Nanobody changes against a bacterial DUF4352 domain-containing protein

Target, a DUF4352 domain-containing protein: MLHVKLPTALALSLALAGTLALSACDDDNAPEPQQEEASTPTDGDTAGAPTADCPATSVAATTPGGATLTLEHAAAVSLEGGAAYTVYLSDFAIDAASLSMFSTPSVPETGTLFTVSVTIFNAQGELPVLEAGQVVEADRPFGELTFIVTTNEGATFDGNSAGQQGTVTLTAVGDPVCGTVEYSDNVRSLSGSFLAPTRSF

Starting nanobody, numbered sequentially along the chain: QVQLVESGGGLVQAGDSLRLSCAASGRTFSILAMGWFRQAPGKERERVASIQSYTGPTDYADSVKGRFTISRDNAKRTLYLQMNTLKPEDTAVYYCAANLANFRTYWGQGTQVTVSS

Backbone model:
Amino acid sequence: MLHVKLPTALALSLALAGTLALSACDDDNAPEPQQEEASTPTDGDTAGAPTADCPATSVAATTPGGATLTLEHAAAVSLEGGAAYTVYLSDFAIDAASLSMFSTPSVPETGTLFTVSVTIFNAQGELPVLEAGQVVEADRPFGELTFIVTTNEGATFDGNSAGQQGTVTLTAVGDPVCGTVEYSDNVRSLSGSFLAPTRSF
Amino acid sequence: QVQLVESGGGLVQAGDSLRLSCAASGRTFSILAMGWFRQAPGKERERVASIQSYTGPTDYADSVKGRFTISRDNAKRTLYLQMNTLKPEDTAVYYCAANLANFRTYWGQGTQVTVSS
């Protein structure tokens, strides 16, 4: 019975990943060791460092095509003086300063982009400013929008997807906008936290 | 869910004024922002002006600041672009756009503006 009782690969990868000057180099299997205190968000993110109330973006996702992945990049636009946010979640970097009021970011050929559009219309049909601590449920009433999820893969989404359910909890507003998303419908899902550098209009 | 129809384009001379209108219909309460874009032949479409539906901030391309004014009439669900001191460089098809709460953008069919020297 052959039993190689050494996870030698684990030790070697740790040693190689730990070599100092390569801490910023890319690693096929795992990121380089976090020797430079990489608790801060990476590329394209100019917002503040992650905190306990605003952790780095990590959102588990299932696409309409059945793929599963972790979305580690976020950026957002804010409209209406903070009454509306659109949070982009992706597996590629987005520069928040380049975001547009009238279009989505360009998606690389192999990239995945989810959007989470958050608004609350009150009983008077007004659009109140969103606040930290706010919990927003997926839109259930016809014609009342709370948040909507779309993706660049699968059918066009209009907010009436069958079986949609979940919440967005905002833990910070402004720049960055932070929170958690728990969402599913018949074809996609999101679960995790985001820290999104925000362009305000 | 939202339909946009532009009007008010035409042929004018340099220095003239023109007012474009964009009538919005459908679920207009969900419109968060509206804007005017233009596209000259052989050029990419560019933003001219925008306005936010509830709070009202406006923004303008540098090339039109001081000459063009975006406004809206919520009762009529109509967006306007007042274009003063028109130049030949303003010749383009002008498009109305709306950004909805579901972050979809709807476009009108466009209206031609031609400014002769």
């Amino acid at each position: 019975m052959l039993h190689v009782k050494l996870p030698t690969a684990l030790a070697l990868s740790l040693a190689l990943a730990g070599t100092l000057a390569l801490s910023a180099c890319d690693d096929d299997n795992a990121p380089e060791p976090q020797q430079e205190e990489a608790s801060t968000p990476t590329d394209g993110d100019t917002a503040g460092a992650p905190t306990a109330d605003c952790p780095a973006t990590s959102v588990a996702a299932t696409t309409p095509g059945g793929a599963t992945l972790t979305l580690e990049h976020a950026a957002a636009v804010s409209l209406e003086g903070g009454a509306a946010y659109t949070v982009y979640l992706s597996d590629f970097a987005i520069d928040a300063a380049s975001l547009s009021m009238f279009s989505t970011p360009s998606v690389p050929e192999t990239g995945t982009l989810f959007t989470v559009s958050v608004t609350i219309f009150n009983a008077q049909g007004e659009l109140p400013v969103l606040e930290a601590g706010q919990v927003v449920e997926a839109d259930r009433p016809f014609g009342e929008l709370t948040f909507i999820v779309t993706t660049n893969e699968g059918a066009t989404f209009d907010g009436n997807s069958a079986g949609q359910q979940g919440t967005v909890t905002l833990t910070a507003v402004g720049d960055p906008v932070c929170g958690t998303v728990e969402y599913s419908d018949n074809v996609r899902s999101l679960s995790g936290s985001f820290l999104a550098p925000t362009r305000s209009f | 869910q939202v339909q946009l129809v532009e009007s008010g384009g035409g042929l004018v001379q340099a220095g003239d004024s023109l007012r474009l209108s964009c009538a919005a219909s459908g679920r207009t309460f969900s419109i968060l922002a509206m804007g005017w874009f233009r596209q000259a032949p052989g050029k990419e479409r560019e933003r001219v002006a925008s306005i936010q539906s509830y709070t009202g901030p406006t923004d303008y391309a540098d090339s039109v600041k001081g000459r063009f004014t975006i406004s809206r009439d919520n009762a009529k669900r109509t967006l306007y672009l007042q274009m003063n001191t028109l130049k030949p460089e303003d010749t383009a098809v002008y498009y109305c756009a709306a950004n909805l709460a579901n972050f979809r953008t709807y476009w009108g069919q466009g209206t031609q503006v031609t400014v002769s020297s």

Every structure and outcome here is a computed prediction, and none has been confirmed by experiment.

Mutant 1. S53->V in CDR2 is predicted to improve affinity over the starting design. Both residues hydrogen-bond to target E80 through their backbone, and valine adds no contact, so the contacts do not explain the gain. This mutant becomes the incumbent, the best design so far and the base for further changes.

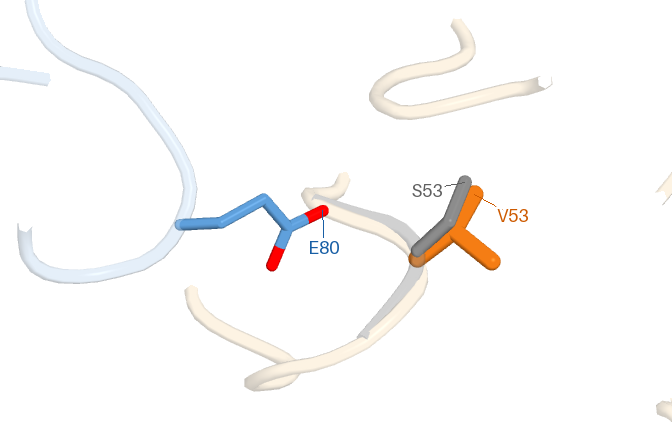
S53->V beside target E80, with the old side chain gray, the new one orange and target residues blue. Only one of the repeated predictions is pictured each time, with dashes for its possible hydrogen bonds; the text counts only contacts that most of the models share.

Mutant 2. With F29->Y and A33->M in CDR1 and Y54->S in CDR2, affinity is estimated to be far below the incumbent's. No reliable pose emerges. In the incumbent, F29 only grazes target F121, A33 rests against target M101 and F102, and Y54 lies against target E80, F121 and L127. Methionine may crowd a small space while serine leaves a large one empty, but the effects cannot be separated.

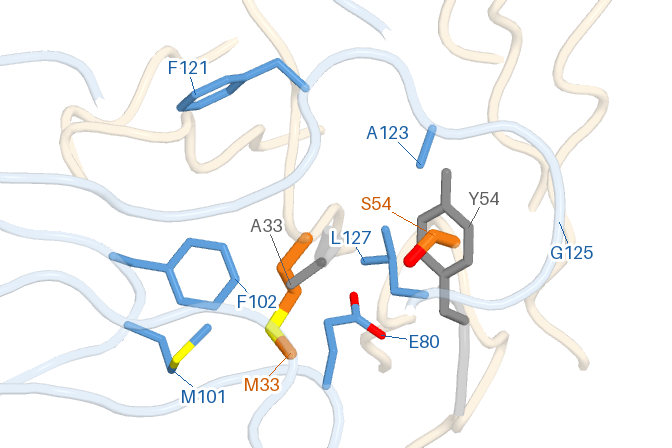
Y54->S and A33->M near target E80, M101, F102, F121 and L127.

Mutant 3. With S30->F in CDR1 and S50->T and Y54->S in CDR2, engagement with the target likely fades. F30 gains packing against target F121 and F142, and T50 preserves the contact with target F102. S54 keeps the backbone hydrogen bond to target E80 but loses all the tyrosine's packing, which may outweigh the new aromatic contacts.

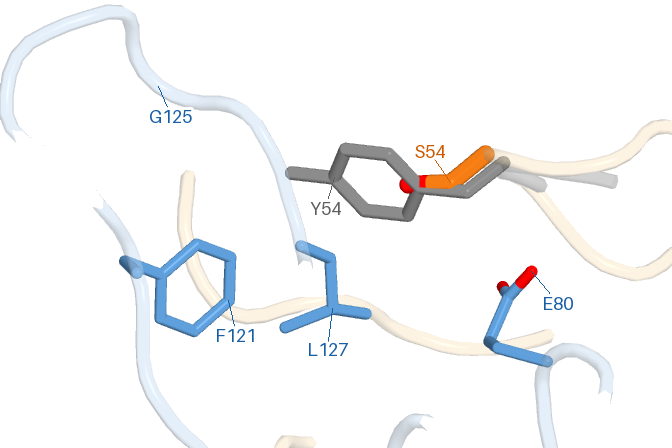
Y54->S near target E80, F121 and L127.

Mutant 4. One would expect S30->R, V53->F and the CDR3 change F103->Y to make binding weaker than the incumbent's. R30 reaches target F121 and G125, and F53 keeps the backbone bond to target E80. However, F103 touches target V77, T86, Y88 and M101, whereas Y103 retains only T86, and binder N102 loses target I148. The added hydroxyl may unsettle this part of the loop, though it is not tested alone.

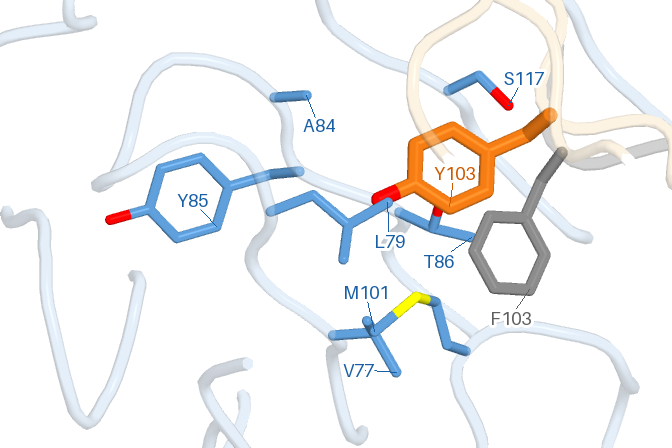
F103->Y near target V77, T86, M101 and S117.

Mutant 5. Y54->K alone is predicted to weaken affinity. Lysine keeps the backbone bond and packing with target E80 but gives up target F121 and L127. New contacts from binder Q52 to target F201 and binder F103 to target T104 do not compensate. Even beside a glutamate, a positive charge seems worth less than a ring that covers hydrophobic neighbours.

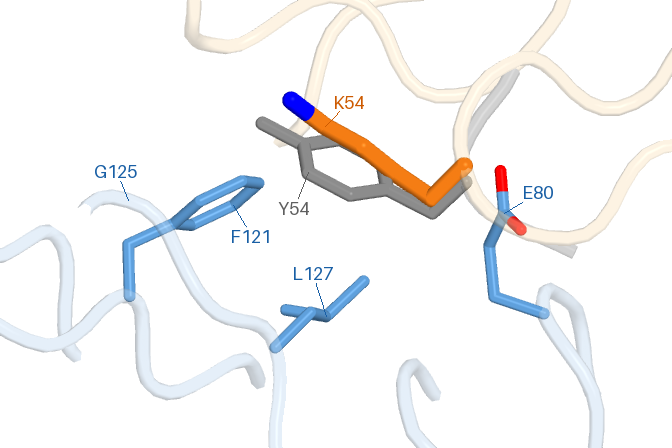
Y54->K near target E80, F121 and L127, with the incumbent laid onto the mutant's pose.

Mutant 6. With G35->S in CDR1, Y54->D, and N102->D in CDR3, estimated affinity falls far below the incumbent's. The complex cannot be modelled with confidence. In the incumbent, G35 brushes target F102 and N102 sits against target I148. D54 would remove the ring and put a negative charge near target E80, a plausible but unproven cause.

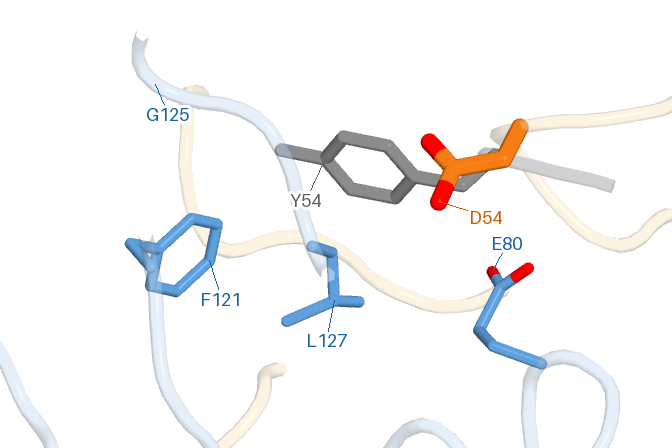
Y54->D near target E80, F121 and L127, laid onto the incumbent's pose.

Mutant 7. With Q52->Y and T55->Y in CDR2 and N99->V in CDR3, engagement likely fades sharply. There is no dependable pose to inspect. All the replaced side chains make hydrogen bonds: Q52 to the backbone of target E80 and F201, T55 to target E80, and N99 to the backbone of target M101. Losing these together while fitting two bulky rings into CDR2 may be too disruptive.

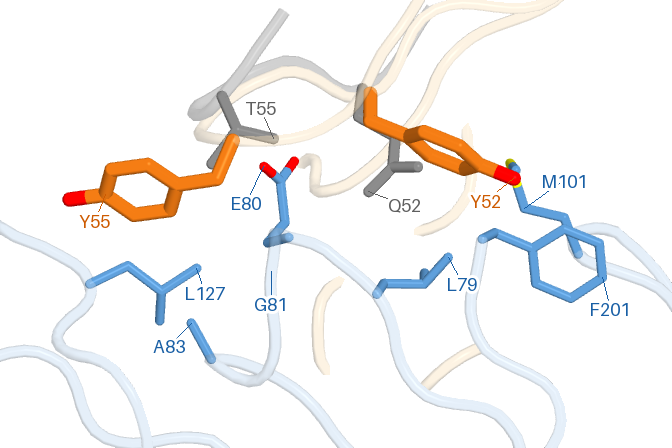
Q52->Y and T55->Y near target E80, G81 and F201, laid onto the incumbent's pose.

Mutant 8. One would expect S50->G to make binding far weaker. Serine sits against target F102, while glycine has no steady target contact. The pose shifts, and binder N102 loses target I148. Even a small side chain here appears to help seat the nanobody, perhaps also by limiting backbone flexibility.

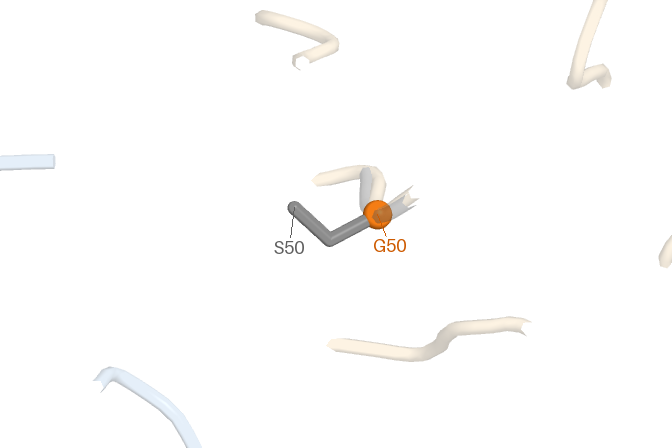
S50->G, with the incumbent laid onto the mutant's pose and no target residue near enough to draw.

Mutant 9. A101->K, N102->Q and F103->Y, all in CDR3, are predicted to weaken affinity greatly. The model finds no convincing pose. A101 lightly touches target S117, T119, F121 and L145, so a long, charged lysine may lack room. The other changes also enlarge residues that contact the target, and blame cannot be assigned.

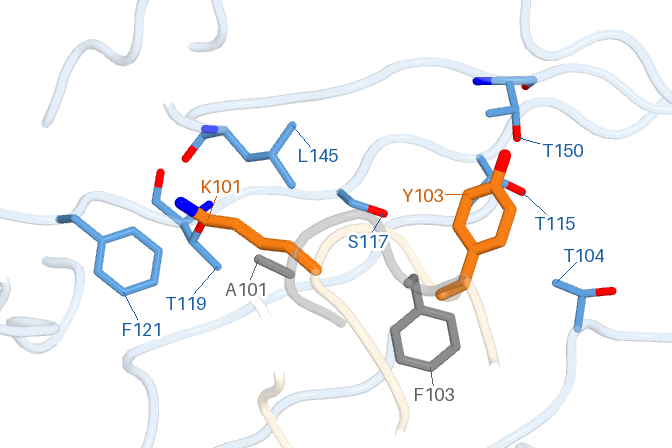
F103->Y and A101->K near target S117, T119, F121 and L145, laid onto the incumbent's pose.

Mutant 10. With N99->L, A101->T and N102->D, affinity is estimated to exceed the incumbent's. L99 trades the hydrogen bond to target M101 for packing against it and keeps target F102. T101 turns a glancing contact with target F121 into real packing, and D102 holds on to target I148. Binder Q52 also gains target M101, and binder F103 gains target L79. Better coverage of hydrophobic surface is the likely reason, though no single change can take the credit. This mutant becomes the incumbent.

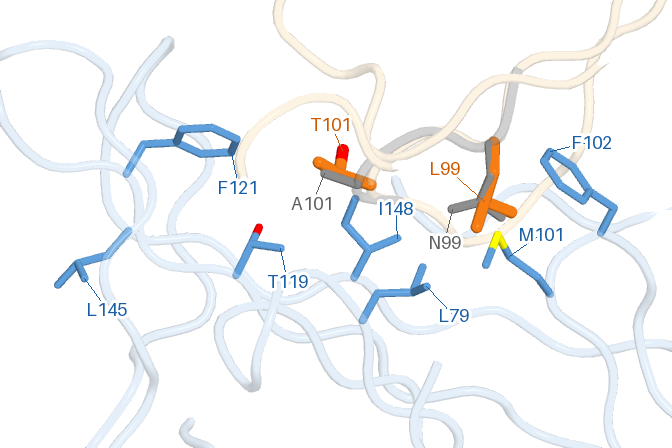
A101->T and N99->L near target M101, F102 and F121.

Mutant 11. With P57->K in CDR2 and L99->V and F103->S in CDR3, engagement likely intensifies. Proline has no steady target contact, but K57 lies against target F201 and hydrogen-bonds to its backbone. S103 gives up the ring's broad packing, keeps target T86, and hydrogen-bonds to both T86 and target S117, hydroxyl-bearing residues that suit a small polar partner. V99 retains target F102 but not M101, and binder A33 loses target F102. The new hydrogen bonds may together outweigh the lost packing. This mutant is the new incumbent.

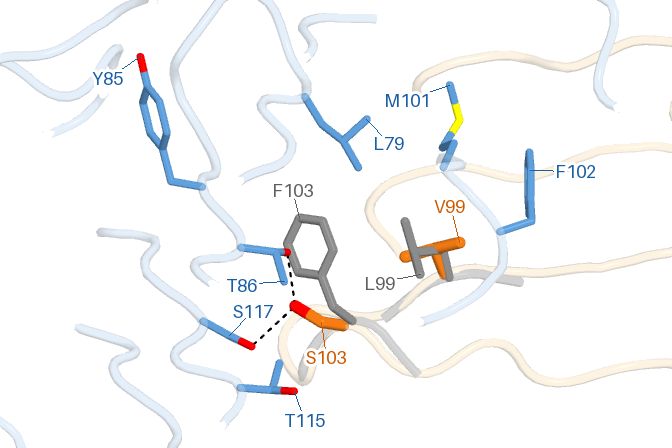
F103->S and L99->V near target T86, S117, M101 and F102.

Mutant 12. One would expect S50->A to leave binding about as tight as the incumbent's. Alanine meets target F102 as serine does, although binder Q52 loses target M101. Set beside the glycine result, this suggests that a small side chain matters here and its hydroxyl does not. The incumbent stays.

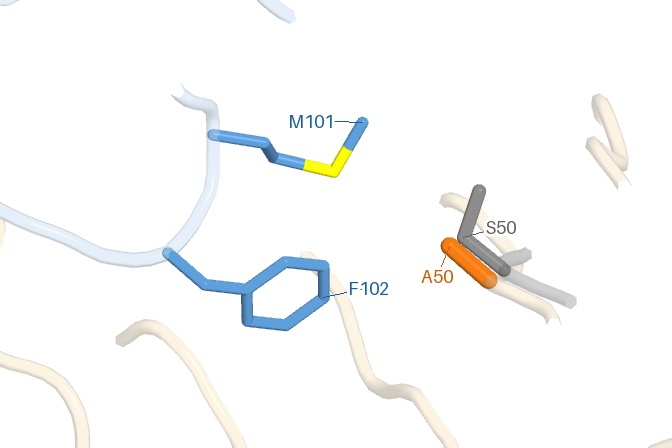
S50->A near target M101 and F102.

Mutant 13. A33->Q, Y54->T and S103->D are predicted to weaken affinity severely. No trustworthy pose results. Glutamine adds bulk where alanine touches target M101, and threonine removes the ring from target F121 and L127. Aspartate puts a charge where serine bonds to target T86 and S117, and its side chain normally cannot donate a hydrogen bond. Any of these could contribute.

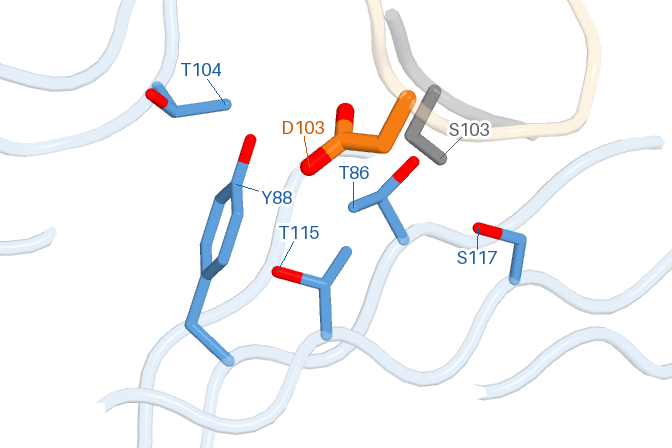
S103->D near target T86 and S117, laid onto the incumbent's pose.

Mutant 14. With L32->F in CDR1, affinity is estimated to be far lower than the incumbent's. Phenylalanine touches target A84 and T119 just as leucine does, but the pose shifts. The contacts alone do not explain the loss; the larger, rigid ring may fit only by displacing the nanobody.

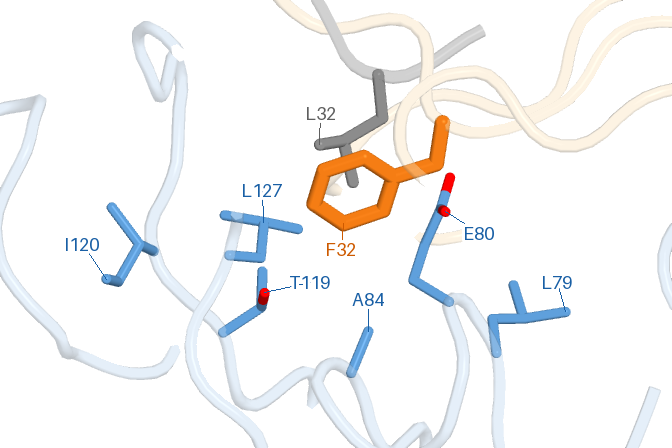
L32->F near target L79, A84 and T119.

Mutant 15. With T55->M, engagement likely remains steady. Methionine loses the side-chain hydrogen bond to target E80, keeps the backbone bond and packing there, and adds target G81. Binder L32 loses target T119. The threonine hydroxyl therefore seems replaceable, but the change is not carried forward.

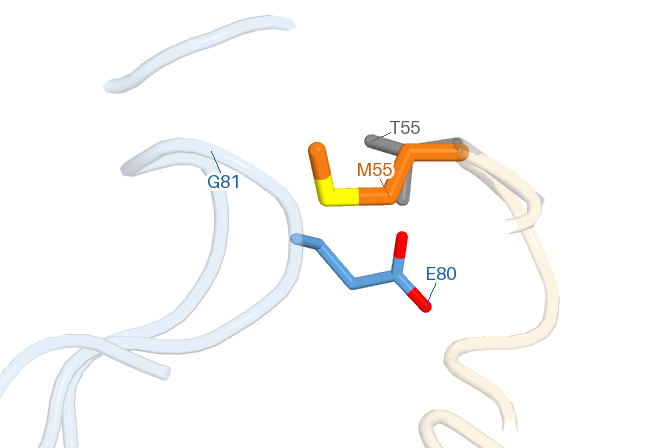
T55->M near target E80 and G81.

Mutant 16. One would expect V53->L, Y54->M and the CDR3 change R104->N to weaken binding. L53 and M54 keep their backbone bonds to target E80, and M54 still packs against E80 and target L127, but it misses target F121. The shorter N104 only grazes target F157, which arginine lies against. Binder T55 also loses its side-chain bond to E80, and binder L32 exchanges target T119 for E80. Reduced contact with the two target phenylalanines is a plausible cause.

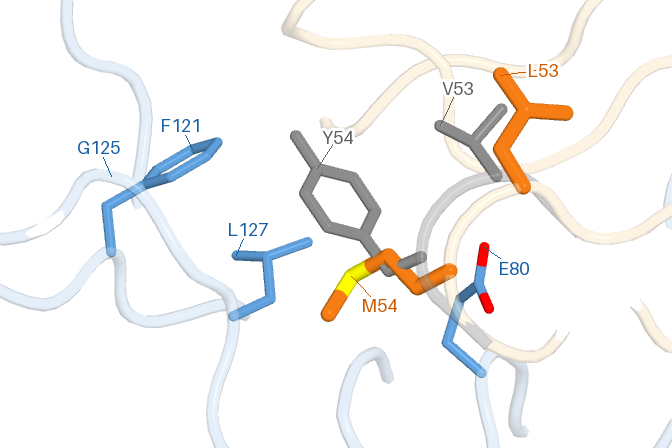
Y54->M and V53->L near target E80, F121 and L127.

The best design overall is mutant 11, which has a confidently modelled interface and is predicted to bind far better than the start. It carries S53->V, P57->K, N99->V, A101->T, N102->D and F103->S.

Final sequence: QVQLVESGGGLVQAGDSLRLSCAASGRTFSILAMGWFRQAPGKERERVASIQVYTGKTDYADSVKGRFTISRDNAKRTLYLQMNTLKPEDTAVYYCAAVLTDSRTYWGQGTQVTVSS

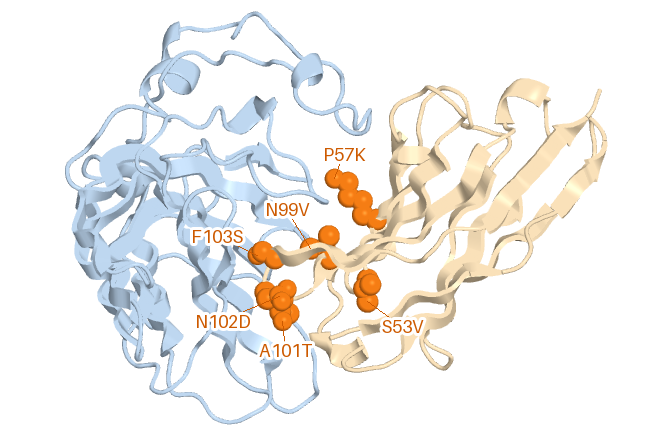
The final complex, with the target pale blue, the nanobody pale orange and side chains that differ from the start as orange spheres.

Against this target, the predictions favor a CDR2 that holds target E80 through the backbone of binder positions 53 to 55, with Q52 bonding to the backbone of target E80 and F201. They favor tyrosine at 54, covering target F121 and L127: every mutant that replaces it fares worse, although only lysine is tested alone. Position 55 accepts threonine or methionine.

Target F102 is surrounded by binder F37, S50, A97, V99 and T105. Here the predictions favor serine or alanine at 50, and both improved CDR3 loops have an aliphatic residue at 99. Other favored residues, supported only in combination, are lysine at 57 for target F201, threonine at 101 for target F121, and serine at 103 for target T86 and S117. Binder D102 contacts target I148 and bonds through its backbone to target S117, while binder R104 covers target F157.

The clearest things to avoid are glycine at 50, phenylalanine in place of leucine at 32, and loss of the ring at 54. Larger residues at 33 and 52, lysine at 101, and tyrosine or aspartate at 103 are also suspect, though each appears only alongside other changes.